The target is a bacterial 4Fe-4S ferredoxin-type domain-containing protein.

Target sequence: MTAKKRRPRHIAIINPDYCTGCNACIEVCPTDCIEEVDVKEAGLDGHGKFCEVRLADCIGCVQCVKMCPWEAIDMVNTDRVEEAYGLPSGSL

Starting binder, a nanobody numbered sequentially along its chain: QVQLQESGGGLVQPGGSLRLSCAASGDISKFHANGWYRQSPGKQRELVATIFSYGDTYHVYSVKGRFTISRENAKNAWYLQMNSLKPEDTGVYYCHAVDYYLRSSWGQGTQVTVSS

A model of the two together, with the target as the first chain:
């Protein structure tokens, strides 16, 4: 894997409502851009954690989507994410 | 639907400081990004700063080094510390949040006026 970041057309976003915090996606991420996060409401499913993607480090490889047993991860168009967050084009 | 309310705006002299707060009616851990926008009279609303749930921040060049965004999950709030204020920072400041489904929530706005 190269350290050089390329701007992917799609990046991964994990839905905390479906994510159980099982960490399967962390194991397969080639850039190590997925982290555990403690959530006050995470106990809805009996878990105090979920996973989230560090968006700027995601390369769009889809390995986390394939690995997730809960189908909690979507690949979302990078331009749409930038627009939703108000970031300049090319920021992610 | 989570409701957002800004506070901390006001009138301040150039070189002064203000701290804006955005209070959310629900758990902000559901937001992937939280931000502040501002709108000057006759202009479009523009981004000022964004903080991601994982802690990374982005500040527009005009406020870099002067403004700092922060987030406090335990209090369901995020903040904008504004130092070295200039007249061009005058405007209505809105807090903004985006969830993991890219849905936006907006506050009502708080006035910041920087004038001698």
């Amino acid at each position: 894997m190269t350290a050089k970041k390329r701007r992917p057309r799609h990046i991964a976003i994990i839905n905390p409502d479906y994510c159980t915090g099982c960490n399967a996606c962390i194991e397969v991420c080639p850039t190590d851009c997925i982290e555990e996060v403690d959530v006050k409401e995470a106990g809805l499913d009996g878990h105090g954690k979920f996973c989230e993607v560090r968006l700027a480090d995601c390369i769009g490889c889809v390995q986390c989507v394939k690995m997730c047993p809960w189908e909690a991860i979507d690949m979302v168009n990078t331009d749409r994410v930038e627009e939703a967050y108000g970031l300049p084009s090319g920021s992610l | 639907q989570v409701q957002l309310q800004e506070s901390g705006g006001g009138l301040v002299q150039p070189g002064g400081s203000l701290r804006l707060s955005c209070a959310a009616s629900g758990d902000i851990s559901k937001f992937h990004a939280n931000g502040w926008y501002r709108q000057s009279p006759g202009k479009q609303r523009e981004l000022v700063a964004t903080i991601f749930s994982y802690g990374d921040t982005y500040h527009v060049y005009s406020v870099k080094g002067r403004f700092t965004i922060s987030r406090e999950n335990a209090k369901n709030a995020w903040y904008l510390q504004m130092n070295s204020l200039k007249p061009e920072d005058t405007g209505v400041y809105y807090c903004h949040a985006v969830d993991y489904y890219l849905r936006s929530s907006w506050g009502q706005g708080t006035q910041v006026t920087v004038s001698s």

All structures here are computed models of the target with its binder, and the outcomes are predictions drawn from them, not measurements.

Trial 1 makes the substitution Y101V in the binder's CDR3, and predicted binding is essentially unchanged. The tyrosine rests against N15 in a target loop, and the much smaller valine still reaches that residue. Binder framework residue L47 also comes into contact with target G86. The aromatic ring appears dispensable in this setting, but removing it brings no advantage, so the starting design stays.

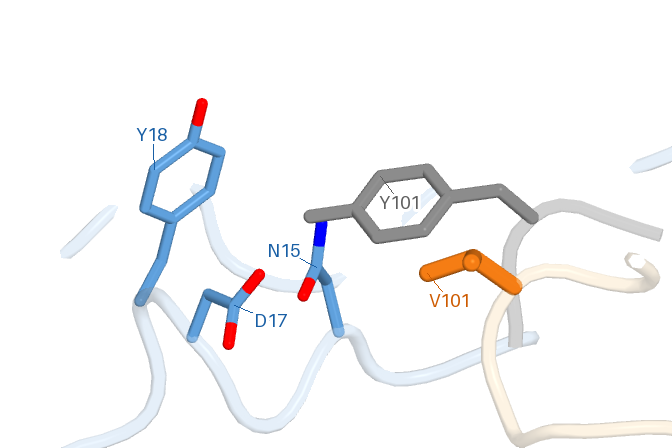
Y101V beside target N15, D17 and Y18, with the old side chain in gray, the new one in orange and target residues in blue. Dashes in these pictures mark polar contacts in a single prediction; some don't hold up in repeat predictions, and the text doesn't count them.

Trial 2 introduces D99N in CDR3, and the modelled interaction gets stronger. Aspartate and asparagine both only graze target Y85, and binder Y37 loses its hydrogen bond to the backbone of target G86, so the contacts do not explain the gain. One possibility is that shedding a negative charge helps near a target surface with several acidic residues. D99N is carried forward in the best design so far.

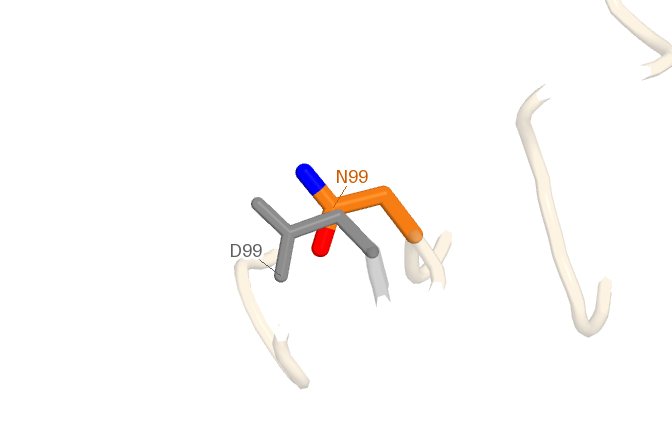
D99N in the binder, with no target residue near enough to be drawn.

With S53E in CDR2, the trial 3 variant is predicted to bind far worse. The serine forms a hydrogen bond with E52 on a target strand, whereas the glutamate variant cannot be placed reliably on the target. A longer, negatively charged side chain would probably crowd and repel the target carboxylate while giving up the hydroxyl donor. The binder keeps S53.

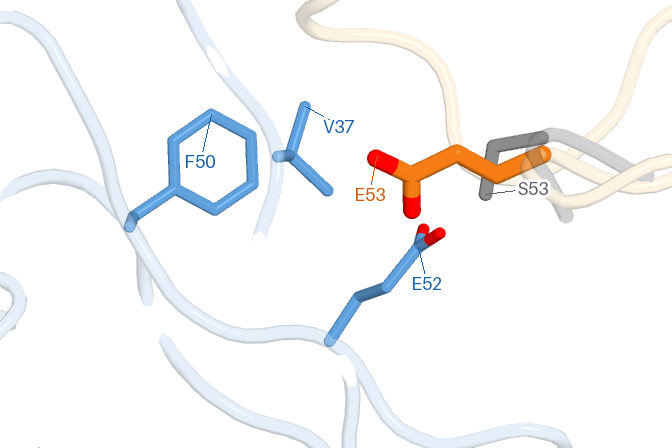
S53E, with the variant laid onto the earlier design's pose, near target V37, F50 and E52.

Trial 4 tests L102F in CDR3, which the calculation disfavors. Leucine lies against A84 and Y85 on a target helix. Phenylalanine keeps the contact with target A84 and reaches I13 and V81, but loses Y85. Both side chains are hydrophobic, so shape is the likely difference, with the branched leucine fitting beside the target tyrosine better than a flat ring does. L102 is retained.

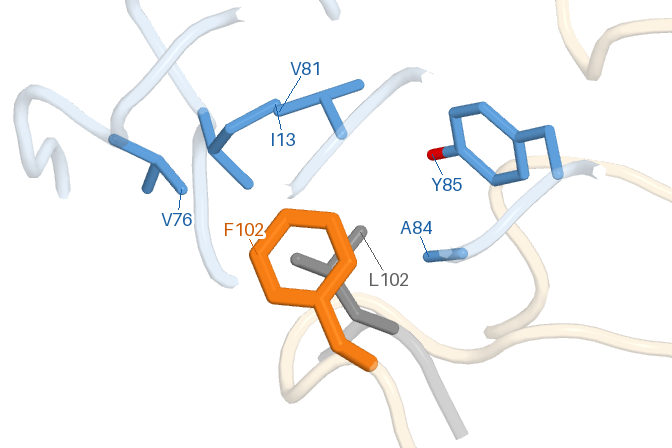
L102F among target I13, V76, V81, A84 and Y85.

In trial 5, Y54W in CDR2 greatly reduces predicted binding. The tyrosine lies along target E52, V53 and R54 and hydrogen-bonds to the backbone of target L55. With tryptophan, the model finds no dependable arrangement of the complex. Aromatic character alone is apparently insufficient: the indole is wider and lacks the phenolic hydroxyl, and may be unable to combine the same packing and hydrogen bonding. Y54 stays.

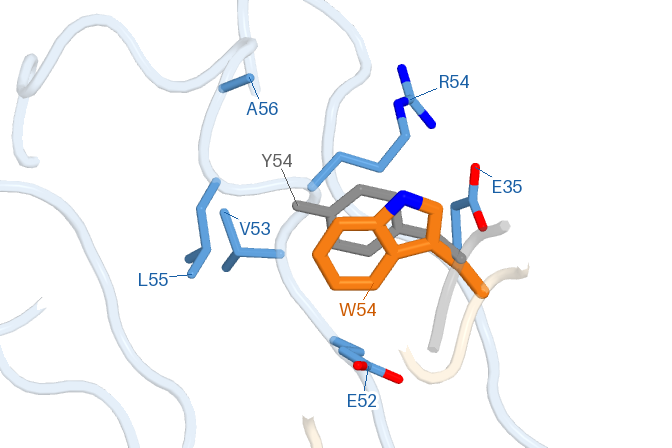
Y54W next to target E35 and the stretch from E52 to A56.

Trial 6 returns to binder position 101 with Y101Q, and the calculation has no clear preference. In the model of the best design so far, the tyrosine touches target N15, P16 and D17 and hydrogen-bonds to D17. Glutamine trades these for a hydrogen bond to target N15. Together with the valine result, this suggests a position that tolerates quite different side chains. The substitution is not adopted.

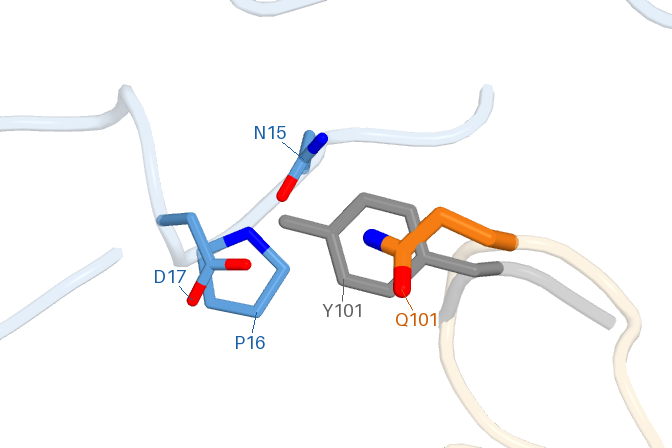
Y101Q alongside target N15, P16 and D17.

Trial 7 places H32F in CDR1, and the modelled interaction gets much weaker. The histidine sits against target L55 and Y85, with hydrogen bonds to Y85 and to the backbone of target V53. The phenylalanine variant yields no trustworthy binding geometry. Its ring has no nitrogens to donate or accept hydrogen bonds, so it probably leaves those target groups without a partner. H32 is kept.

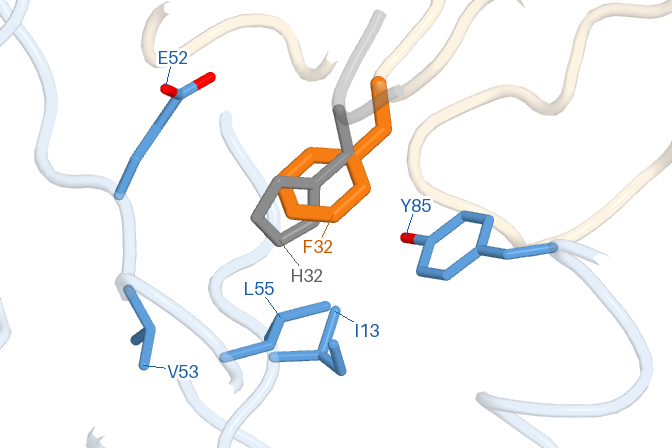
H32F surrounded by target I13, E52, V53, L55 and Y85.

Trial 8 makes F52M in CDR2, and predicted binding is improved. Phenylalanine contacts a hydrophobic patch formed by target L55, Y85 and L87, and methionine keeps the latter two. Nearby, binder T50 gains a hydrogen bond to the backbone of target G86 and a contact with L87, while binder Y58 reaches target S91. The slimmer, flexible methionine may let its neighbours settle against this target loop. The best design so far now carries D99N and F52M.

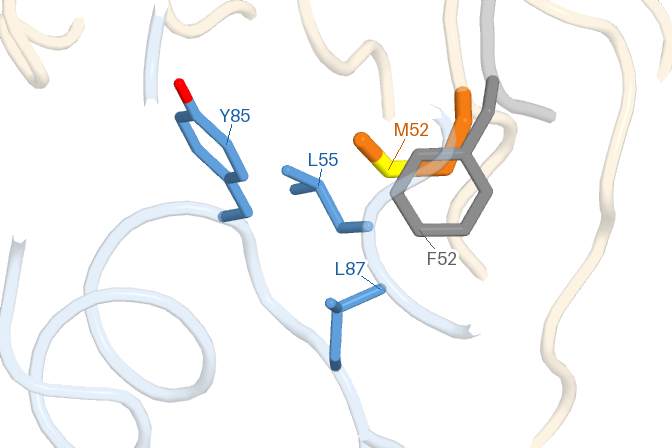
F52M facing target L55, Y85 and L87.

A33W in CDR1, tested in trial 9, is far inferior by the score. The alanine sits directly against target Y85, and once it becomes tryptophan the binder's placement is too uncertain to interpret. A site that a methyl group can already reach probably has no room for an indole. The binder retains A33.

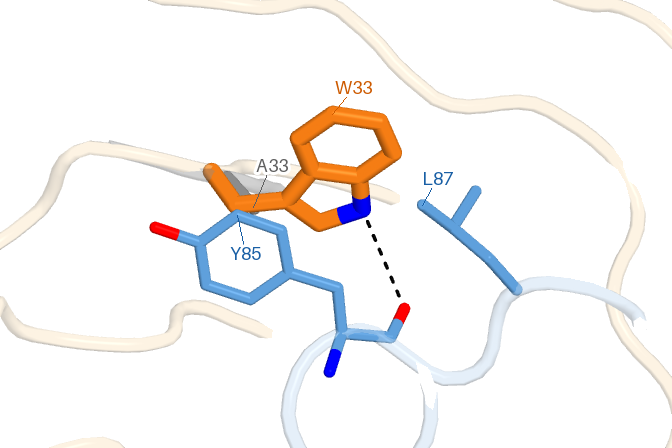
A33W near target Y85 and L87.

Trial 10 introduces Y58R in CDR2, and the variant is predicted to bind worse. Tyrosine spans L87, P88 and S91 in the target's C-terminal loop, while arginine holds only P88. Elsewhere, binder S29 loses contact with target V39. This uncharged stretch of loop seems to suit a broad ring better than a flexible, charged chain, and Y58 stays.

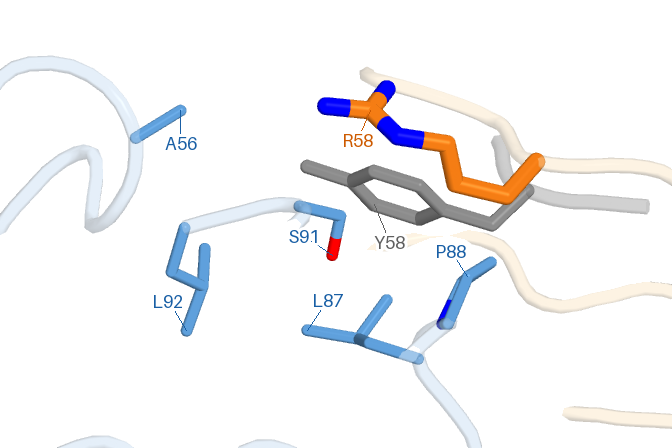
Y58R with target A56, L87, P88, S91 and L92.

In trial 11, the calculation favors Y100H in CDR3. Tyrosine contacts target P16 and F50 and hydrogen-bonds to target E52. Histidine preserves all of this and also fits against E52, suggesting that a smaller polar ring sits more comfortably here. Binder K30 now meets target V39 as binder S29 leaves it, and binder H32 gains a hydrogen bond to the backbone of target V53. Binder M52 moves from target Y85 and L87 to L55, so the benefit may be spread across the interface. Y100H joins D99N and F52M in the best design so far.

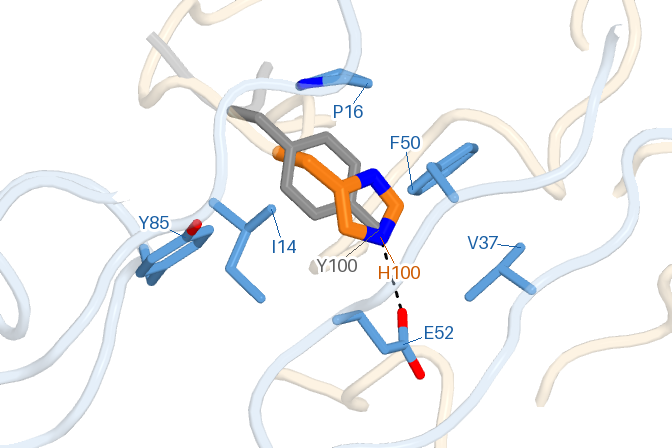
Y100H among target I14, P16, V37, F50, E52 and Y85.

Trial 12 tests T50Y in CDR2, and predicted binding is sharply reduced. Threonine hydrogen-bonds to the backbone of target G86 and touches L87. No reliable complex emerges with tyrosine. Although both residues carry a hydroxyl, tyrosine holds it much farther from the main chain, and its ring would probably push into the target loop. T50 remains.

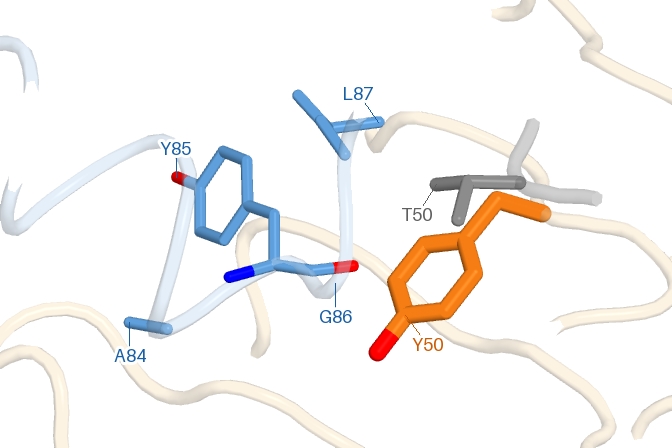
T50Y beside target A84, Y85, G86 and L87.

H96K, at the base of CDR3, leaves predicted binding about the same in trial 13. Histidine only brushes target A84, while lysine forms a hydrogen bond to its backbone. The new bond may be offset by the cost of ordering a long side chain and partly removing water from its charge. The best design so far keeps H96.

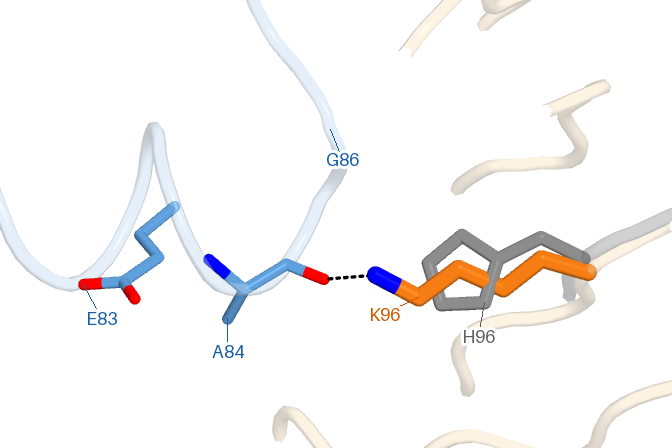
H96K near target E83, A84 and G86.

Trial 14 makes S29F in CDR1, and the modelled interaction gets weaker. Serine skims target V37 through K40 and F50, whereas phenylalanine makes only a glancing contact with target D17. Binder D27 loses its contact with target K40, including a hydrogen bond to that residue's backbone, and binder K30 moves from target V39 to F50. Binder M52 regains target Y85 and L87, evidently without making up the loss. The ring seems to disturb CDR1 without finding a pocket of its own, and S29 is kept.

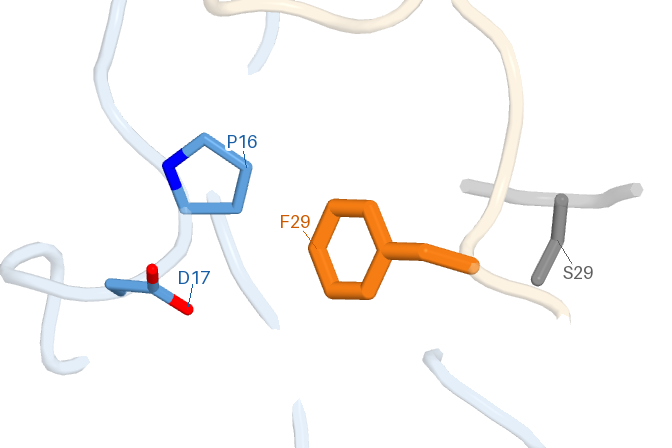
S29F, with the old binder laid onto the new pose, near target P16 and D17.

Trial 15 revisits CDR2 with Y54G, which is strongly disfavored by the calculation. At this stage the tyrosine lies against target R54 and still hydrogen-bonds to the backbone of target L55. The glycine variant has no well-defined position on the target. Glycine removes the packing surface and may loosen the binder loop. Since the larger tryptophan also fares badly, the site appears to depend on tyrosine's particular shape and chemistry, and Y54 stays.

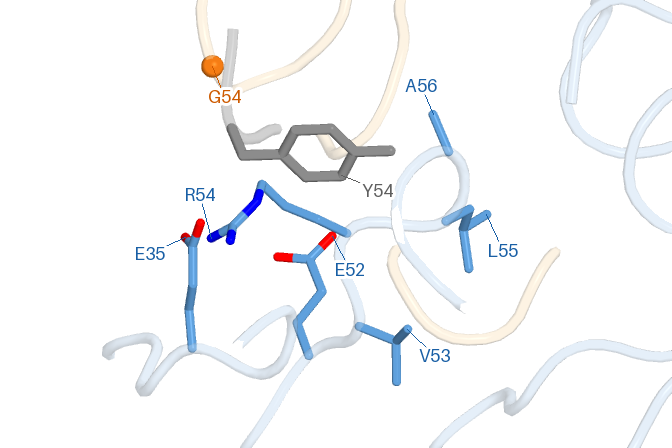
Y54G next to target E35, E52, V53, R54, L55 and A56.

In trial 16, Y58K in CDR2 is inferior by the score. Like arginine before it, lysine keeps target P88 but loses the tyrosine's contacts with target L87 and S91. The matching results support the inference that a narrow, positively charged side chain covers this loop less well than a ring. The substitution is dropped.

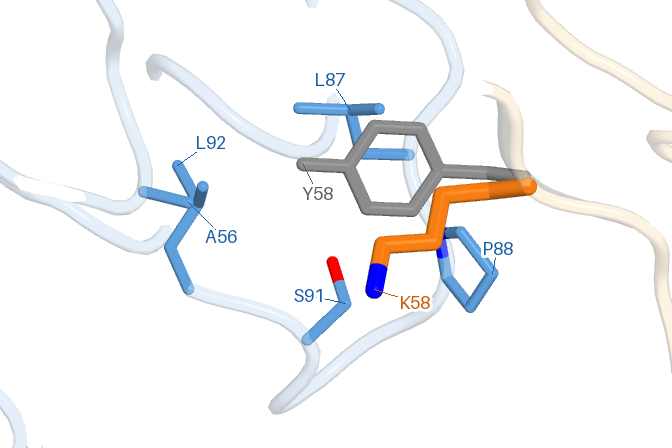
Y58K with target A56, L87, P88, S91 and L92.

Trial 17 introduces H100K in CDR3, and the variant is predicted to bind much worse. Lysine stays against target E52 and forms a salt bridge with it, but loses the histidine's contacts with target P16 and F50, and the binder shifts on the target. Binder T50 gains a hydrogen bond to the backbone of target Y85, and binder M52 reaches target Y85 and L87, while binder D27 and K30 release target K40 and V39. Charge pairing apparently cannot replace a ring that both packs and hydrogen-bonds, as histidine and tyrosine do. H100 is retained.

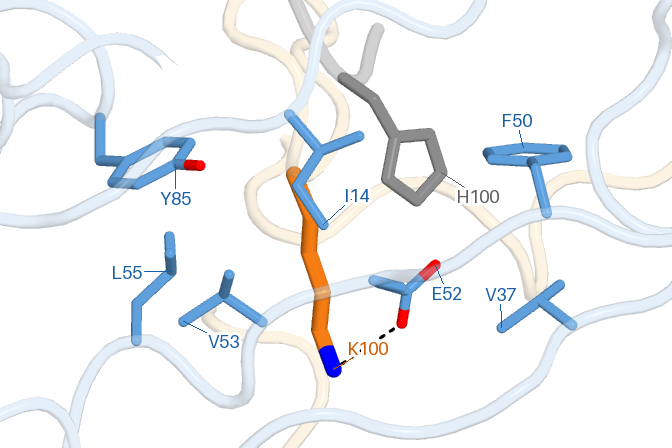
H100K among target I14, V37, F50, E52, V53, L55 and Y85.

With V98F in CDR3, trial 18 gives a far weaker modelled interaction. Valine nestles against target A84 and Y85, and the phenylalanine variant cannot be positioned with confidence. As at binder position 33, the space next to target Y85 is probably too tight for a large ring. V98 stays.

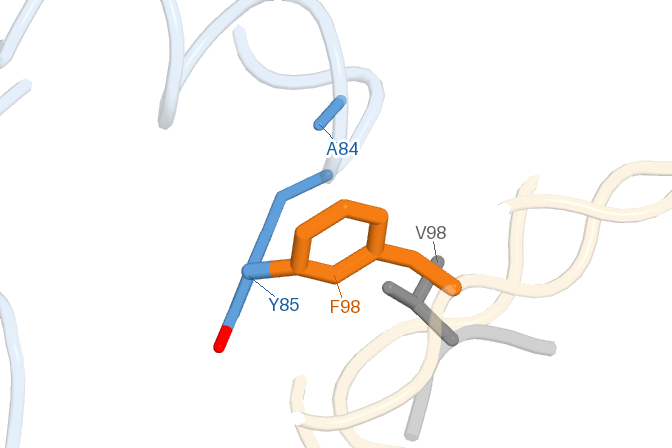
V98F facing target A84 and Y85.

The best design overall is the one from trial 11, carrying F52M, D99N and Y100H. It is predicted to bind far better than the starting nanobody, and its interface is modelled with confidence.

Final sequence: QVQLQESGGGLVQPGGSLRLSCAASGDISKFHANGWYRQSPGKQRELVATIMSYGDTYHVYSVKGRFTISRENAKNAWYLQMNSLKPEDTGVYYCHAVNHYLRSSWGQGTQVTVSS

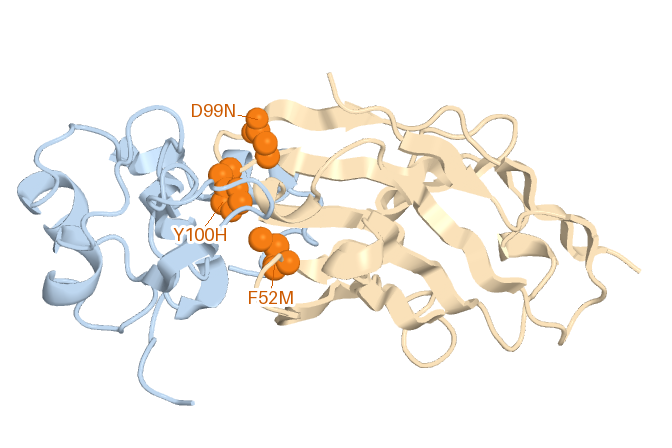
The whole final complex, with the target in pale blue, the binder in pale orange and the side chains changed by F52M, D99N and Y100H as orange spheres.

The predictions favor a binder that fits closely around target L55, A84 and Y85 with nonpolar side chains of modest size: small at binder position 33, branched and aliphatic at 98 and 102, and a flexible methionine at 52. Binder H32 adds a ring that hydrogen-bonds within this patch. Around target E52, they favor a short hydroxyl at binder position 53 and a compact polar ring at 100 that also covers target P16 and F50. Tyrosine is preferred at binder position 54, against target R54 and the L55 backbone. The target's C-terminal loop is best matched, among the residues tried, by binder T50 and Y58. Neutral asparagine is favored over aspartate at binder position 99, while 96 and 101 tolerate the alternatives tested.

The calculations disfavor bulky rings at binder positions 29, 33, 50, 98 and 102, loss of hydrogen bonding at 32, tryptophan or glycine at 54, and an acidic side chain facing target E52. They also disfavor replacing the rings at binder positions 58 and 100 with long, positively charged chains, even where a salt bridge results.